# Fitting a nanobody to a single-stranded DNA-binding protein

How does a binder grip a surface where acids and bases sit side by side, among exposed aromatic rings? A charge that suits one neighbour may repel the next. That is the problem posed by this site on a single-stranded DNA-binding protein from Acidimicrobiales, which we approach with a nanobody. Every structure and outcome here is computed, and none comes from an assay.

The target: MNVVMLVGEVTDRPFRPGNGARTVVKIKTKGAGGTPDHFEFDAFGQPGEFGARLFVGDVIAITGRLEDRTYTEGGEQVTELRIVAQFIELVTRAGDRAGRHGSQGGGDRTEPVHHDAD

The starting nanobody: QVQLQESGGGLVQAGGSLRLSCAASGNIDGVYWSGWYRQAPGKERELVAGITRDGDTYYADSVKGRFTISRDNAKNTVYLQMNSLKPEDTAVYYCAVEKRVGRNSYSDEVYWGQGTQVTVSS

Folding the sequences together gives this model.
């Protein structure tokens, strides 16, 4: 069994490296002693499209898996763990969107997506 | 460096089939995504289908049920089986791979093929 479940707050604007298919999302979670733990995860396809529409400050729940990856960096083999989200749910929308730094104006600012009650 | 060699494009009648191939060579260490994209004249390049390292597949809504992506790991080749082709599938098709080269995701590398023309006549 290989399952990851996290609840966290989006810390950075999600991005797609090289205009590719992967959406990268960064979150912070509560850590022991009040210091947040920071994670990033990959999302593809429909989870990737949803992730790309998230805002800084959104609280999300993810279900996914760990994927180990081996690559060469500076002549040395490196093995790392990546989180790959298979499902992303909006738990709490970011607070006052009108007061967000650098984010104002007339875009579509309604709730990003309806919940899984389709 | 990753080099991508596309093949299998061409002219086909509506309702026909084609199979595209994308052979990867060079340093494929760290590749986590391989995909097919297409671009019609005057339009933006769009994802058609993709496959992750673990074998999860993703499809554009416009091709679901008609196109199938697959991979042969022994040959480092990704295939796109295109069935029930329509004139709106006419485009240049590109394969691309995404590769991790360090811990900073902003430094991830994306490699593109040169493209192969698919033309579907009505």
């Amino acid at each position: 069994m290989n399952v990851v479940m996290l609840v966290g707050e989006v810390t950075d604007r999600p991005f797609r490296p090289g205009n590719g298919a992967r959406t990268v999302v960064k979150i912070k979670t509560k850590g022991a002693g009040g210091t947040p733990d920071h994670f990033e995860f990959d999302a593809f396809g429909q989870p990737g499209e949803f992730g790309a529409r998230l805002f800084v400050g959104d609280v999300i729940a993810i279900t996914g898996r760990l994927e180990d990856r081996t690559y060469t960096e500076g002549g040395e083999q490196v093995t790392e763990l990546r989180i790959v989200a298979q499902f992303i749910e909006l738990v709490t929308r970011a607070g006052d969107r009108a007061g967000r730094h650098g984010s104002q104006g007339g875009g579509d600012r309604t709730e990003p997506v309806h919940h899984d009650a389709d | 460096q990753v080099q991508l060699q596309e093949s299998g494009g061409g002219l086909v009648q509506a309702g026909g089939s084609l199979r595209l191939s994308c052979a990867a060579s060079g340093n494929i260490d760290g590749v986590y995504w391989s995909g097919w994209y297409r671009q019609a004249p005057g339009k933006e390049r769009e994802l058609v289908a993709g496959i992750t390292r673990d074998g999860d597949t993703y499809y554009a809504d416009s091709v679901k049920g008609r196109f199938t992506i697959s991979r042969d790991n022994a040959k480092n080749t990704v295939y796109l089986q295109m069935n029930s082709l329509k004139p709106e599938d006419t485009a240049v098709y590109y394969c691309a791979v995404e590769k991790r080269v360090g811990r900073n995701s902003y430094s991830d590398e994306v490699y593109w093929g040169q493209g192969t023309q698919v033309t579907v006549s009505s």

Residues are numbered sequentially along each chain, with no antibody numbering scheme. At each step, a script makes substitutions in the best design so far, which we call the baseline.

## CDR2 and the charged strand

We begin with R53Y, which is predicted to be tolerated, with no real gain. The binder's Arg53 hydrogen-bonds to the backbone of target Asp68, whereas tyrosine finds no lasting partner. That bond seems dispensable, and the baseline stands.

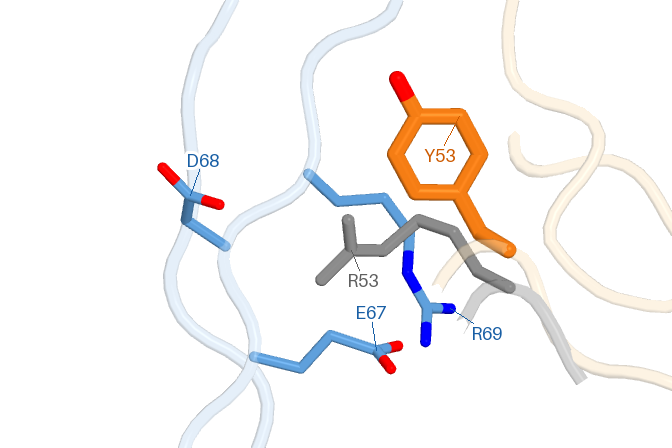
R53Y near target Glu67, Asp68 and Arg69, with the old side chain gray, the new one orange and target residues blue. In every panel, a dashed line is a polar contact in that particular model; the text goes by what most predictions agree on, which may be fewer bonds.

Next come D56T and N104S, and the pair is predicted to bind better. In CDR2, Asp56 only grazes target Gln86, but threonine lies against target Arg65 and hydrogen-bonds to it. Position 104, in CDR3, has no steady contact either way. The new contacts make threonine the likelier contributor, though the substitutions are not separated. Both enter the baseline.

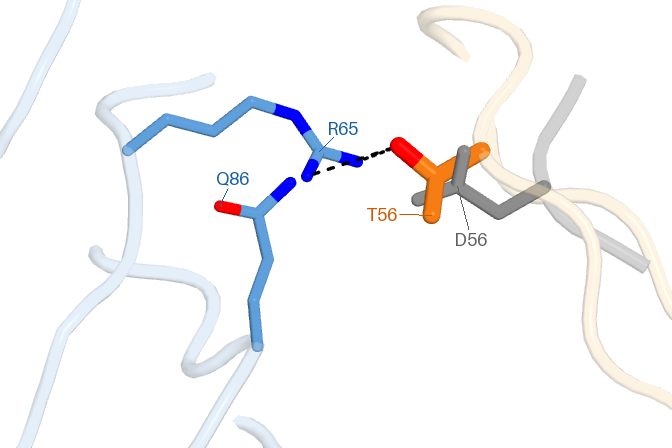
D56T beside target Arg65 and Gln86.

## Around the target's Phe44

With W33T and V110F, the modelled interface deteriorates. In the baseline, Trp33 of CDR1 covers target Ala21 and Phe44, while Val110 of CDR3 rests on target Gly18. The variant cannot be placed reliably, so we can only suspect lost ring packing, crowding by the phenylalanine, or both.

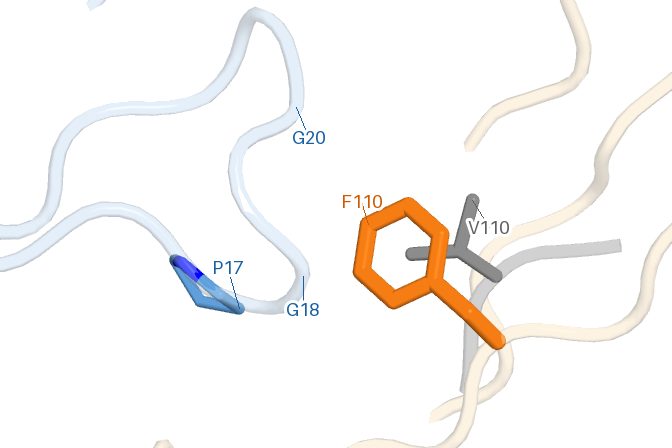
V110F near target Pro17, Gly18 and Gly20.

Y32E with T56D also underperforms in silico. Tyr32, in CDR1, lies against target Arg22, Phe44 and Arg69 and hydrogen-bonds to Arg22; Thr56 engages target Arg65. Acids might seem natural partners for these arginines, but they give up nonpolar surface, and no dependable pose emerges.

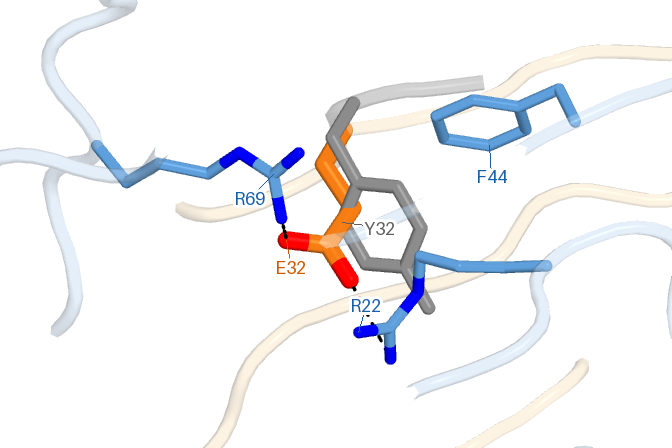
Y32E among target Arg22, Phe44 and Arg69.

R53N leaves predicted binding essentially unchanged. The baseline's Arg53 now contacts target Glu67 and forms a salt bridge with Asp68. Asparagine loses the bridge but still packs against Glu67 and hydrogen-bonds to it, which again suggests that the charge is optional. We keep arginine.

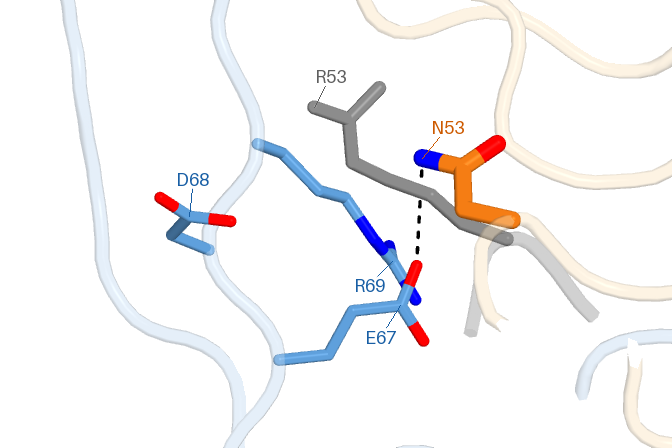
R53N beside target Glu67, Asp68 and Arg69.

Y58Q, in CDR2, is predicted to bind worse. The binder's Tyr58 lies over target Phe44 and Gly45, and with glutamine the docking becomes uncertain. A flexible amide is probably a poor replacement for a flat ring on this surface.

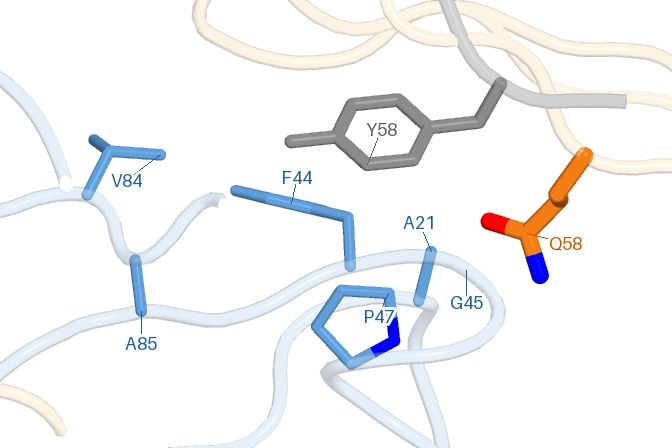
Y58Q near target Ala21, Phe44, Gly45 and Pro47.

On its own, Y32T is predicted to be severely damaging. Threonine keeps a hydroxyl, but is presumably too short to span target Arg22, Phe44 and Arg69 as tyrosine does. No convincing pose survives, and this time the loss belongs to position 32 alone.

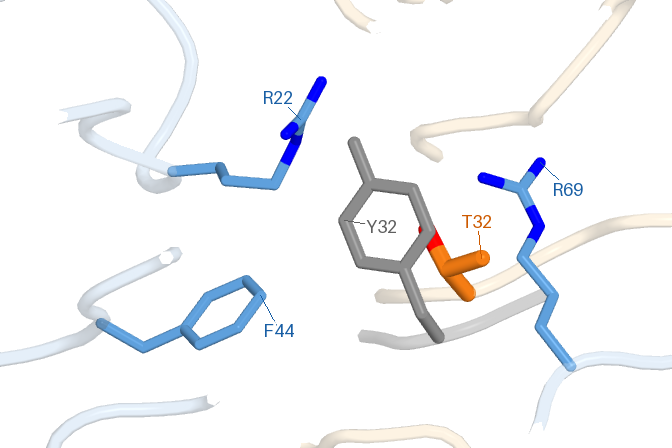
Y32T with target Arg22, Phe44 and Arg69.

Combining W33Y with Y58R gives a design that underperforms badly in silico. Both original rings touch target Phe44. Position 33 stays aromatic while position 58 becomes charged, but without a trustworthy pose we cannot apportion the loss.

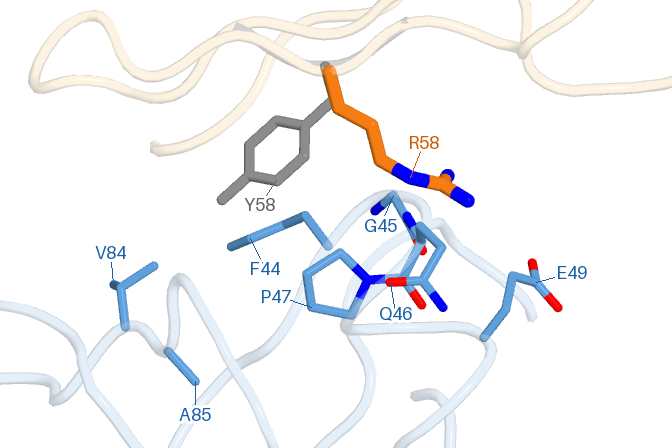
Y58R near target Phe44, Gly45 and Glu49, with the variant laid onto the earlier design's pose.

Y58K alone is predicted to bind far worse. Lysine cannot offer target Phe44 and Gly45 the broad face that tyrosine does, and the pose is again unresolved. Taken with glutamine and arginine, this suggests that position 58 needs its ring.

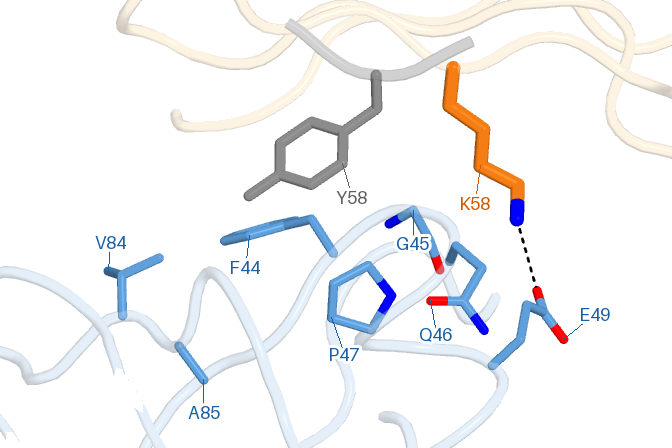
Y58K near target Phe44, Gly45 and Glu49.

Under Y32K and S105H, the modelled interface deteriorates sharply. Lysine would put a positive charge where Tyr32 meets target Arg22 and Arg69. In CDR3, histidine adds bulk where Ser105 touches target Phe15. Either could hurt, and no reliable structure tells us which. The baseline remains the D56T, N104S design.

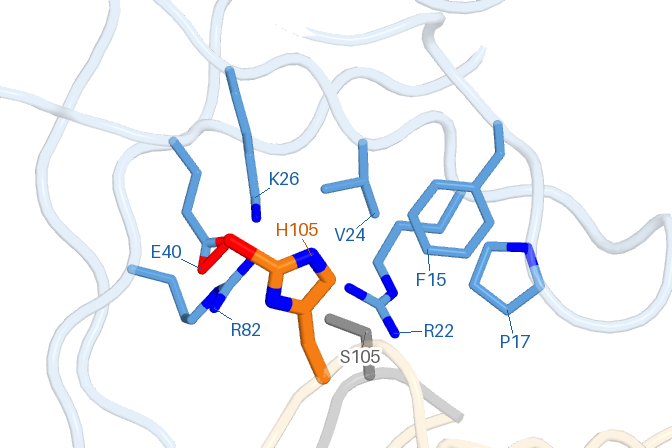
S105H near target Phe15, Arg22 and Glu40.

## The rim at Tyr71 and the Arg22 loop

D29E with G30E, both in CDR1, makes little difference in silico. Asp29 gives up its packing on target Tyr71 and its hydrogen bonds to Thr72, and Gly30 its backbone bond to target Thr70. The glutamates hardly engage. The binder shifts, loosening Tyr32 while Trp33, Tyr37 and Tyr58 gain contacts at target Gly20 and Ala21, perhaps in compensation. Neither substitution is kept.

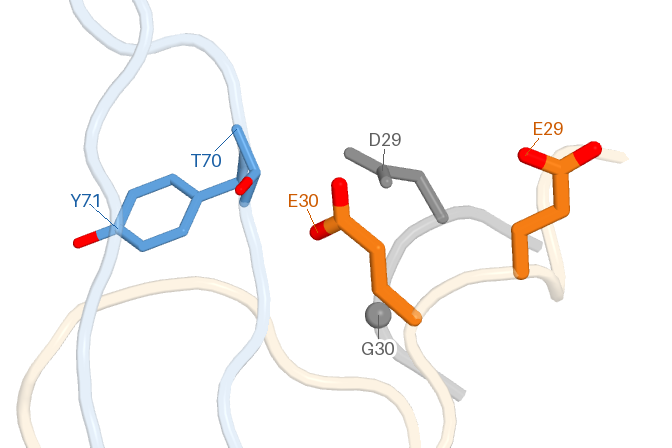
D29E and G30E near target Thr70 and Tyr71, with the old binder laid onto the new pose.

D29S with R100K is likewise predicted to be tolerated, leaving the baseline in place. Serine retains the bond to the backbone of target Thr72. In CDR3, lysine preserves arginine's packing on target Tyr71 and its salt bridge with Glu80, without the close approach to target Arg22 and Arg82. Backbone bonds from the binder's CDR2 to target Glu67 are lost, possibly offsetting that relief.

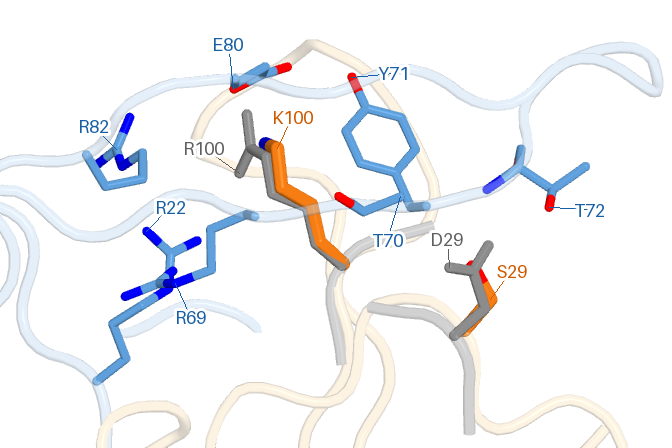
R100K and D29S near target Tyr71, Thr72, Glu80 and Arg82.

V101P and D108E, in CDR3, are together predicted to be damaging. Val101 merely brushes the target around Tyr71, while Asp108 touches target Pro17 and pairs with Arg22. Proline may bend the loop, or the longer acid may misplace its charge, but the pose is too uncertain to say.

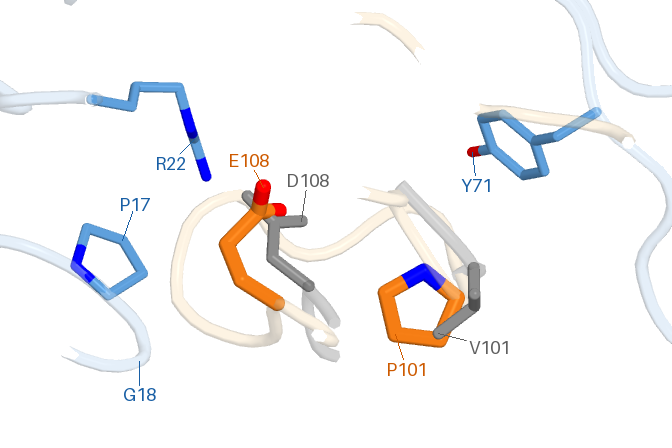
D108E and V101P near target Pro17, Arg22 and Tyr71.

## Between Phe44 and Glu67

W33F with D54G outperforms the baseline by a wide margin in silico. Phenylalanine preserves tryptophan's packing on target Ala21 and Phe44. In CDR2, Asp54 has a salt bridge with target Arg65 but sits close to the like-charged Glu67. Glycine sheds both interactions and bonds to both residues through its backbone, while the binder's Thr52 and Thr56 gain hydrogen bonds to Glu67. Relieving the repulsion plausibly helps, although phenylalanine may share the credit. This becomes the baseline.

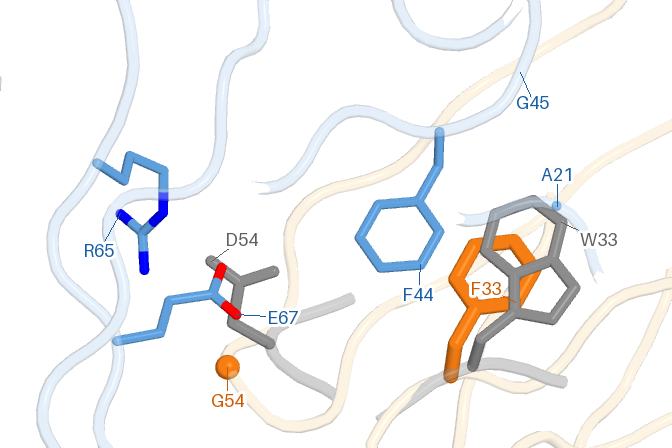
D54G and W33F with target Ala21, Phe44, Arg65 and Glu67.

F33L with G102N is predicted to bind much worse. Leucine still meets target Phe44 but loses Ala21. In CDR3, Gly102 scarcely touches the target, whereas asparagine leans on target Glu73. Thinner packing at 33 or a less flexible loop could be responsible.

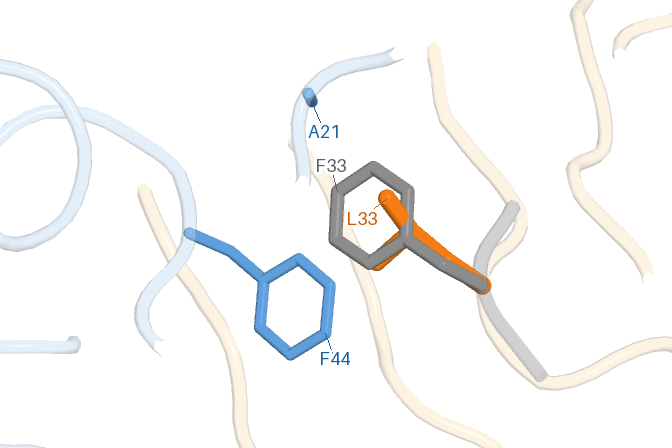
F33L beside target Ala21 and Phe44.

Y32H and G54L also prove strongly damaging in the prediction. Histidine keeps tyrosine's packing partners but loses the hydrogen bond to target Arg22. Leucine trades glycine's backbone bonds to target Arg65 and Glu67 for simple packing on Glu67. The loss is shared or belongs to one of them; we cannot tell, and keep neither.

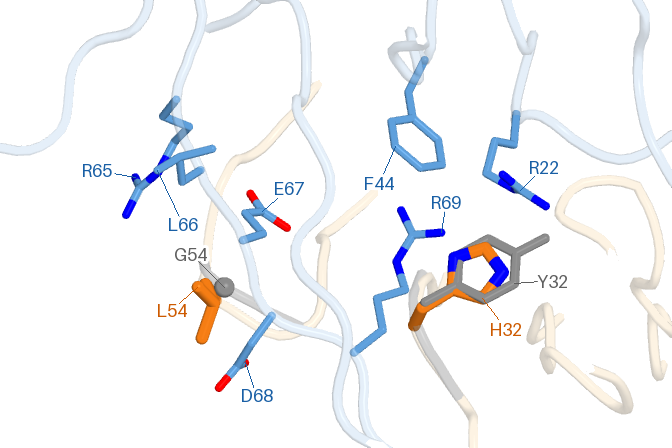
Y32H and G54L with target Arg22, Phe44, Arg65, Glu67 and Arg69.

## CDR3 and Arg69

With R100P, the modelled interface improves. Arginine's contacts with target Tyr71 and Glu80 disappear, and proline settles against target Arg69. The binder's Asp29 releases target Tyr71 and Thr72, while Tyr32 gains packing on target Asp42 and Arg82 and a hydrogen bond to Asp42. A compact, rigid residue may let the loops seat more closely. Proline is carried forward.

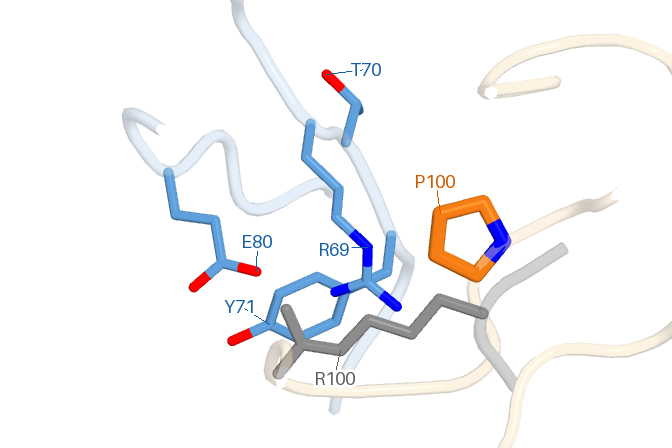
R100P near target Arg69, Thr70, Tyr71 and Glu80.

## What this surface asks for

The best design carries W33F, D54G, D56T, R100P and N104S. It is predicted to bind far better than the start, and its interface is modelled with confidence.

Its sequence: QVQLQESGGGLVQAGGSLRLSCAASGNIDGVYFSGWYRQAPGKERELVAGITRGGTTYYADSVKGRFTISRDNAKNTVYLQMNSLKPEDTAVYYCAVEKPVGRSSYSDEVYWGQGTQVTVSS

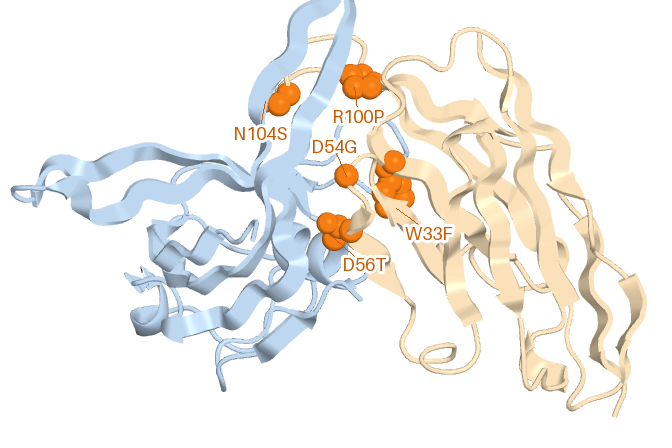
The final complex, with the target pale blue, the binder pale orange and side chains that differ from the start as orange spheres.

The predictions favor aromatic rings around the target's Phe44: tyrosine at binder positions 32 and 58, where single substitutions are costly, and phenylalanine at 33, though that evidence comes from paired changes. Along target Arg65 and Glu67, they favor small, neutral hydrogen-bonding residues, Gly54 and Thr56, with some freedom at 53.

In CDR3, they favor proline at 100, against target Arg69. The final model also has binder Ser104 bonding to target Arg22, Glu40, Glu80 and Arg82, and binder Asp108 pairing with target Arg22 and Arg69, although neither is tested alone.

The predictions argue against short or flexible polar replacements for the tyrosines and, less directly, against an acid or a bulky residue at 54. Nor is every salt bridge worth defending: on this mixed surface, the favored designs give some up and gain packing and hydrogen bonds.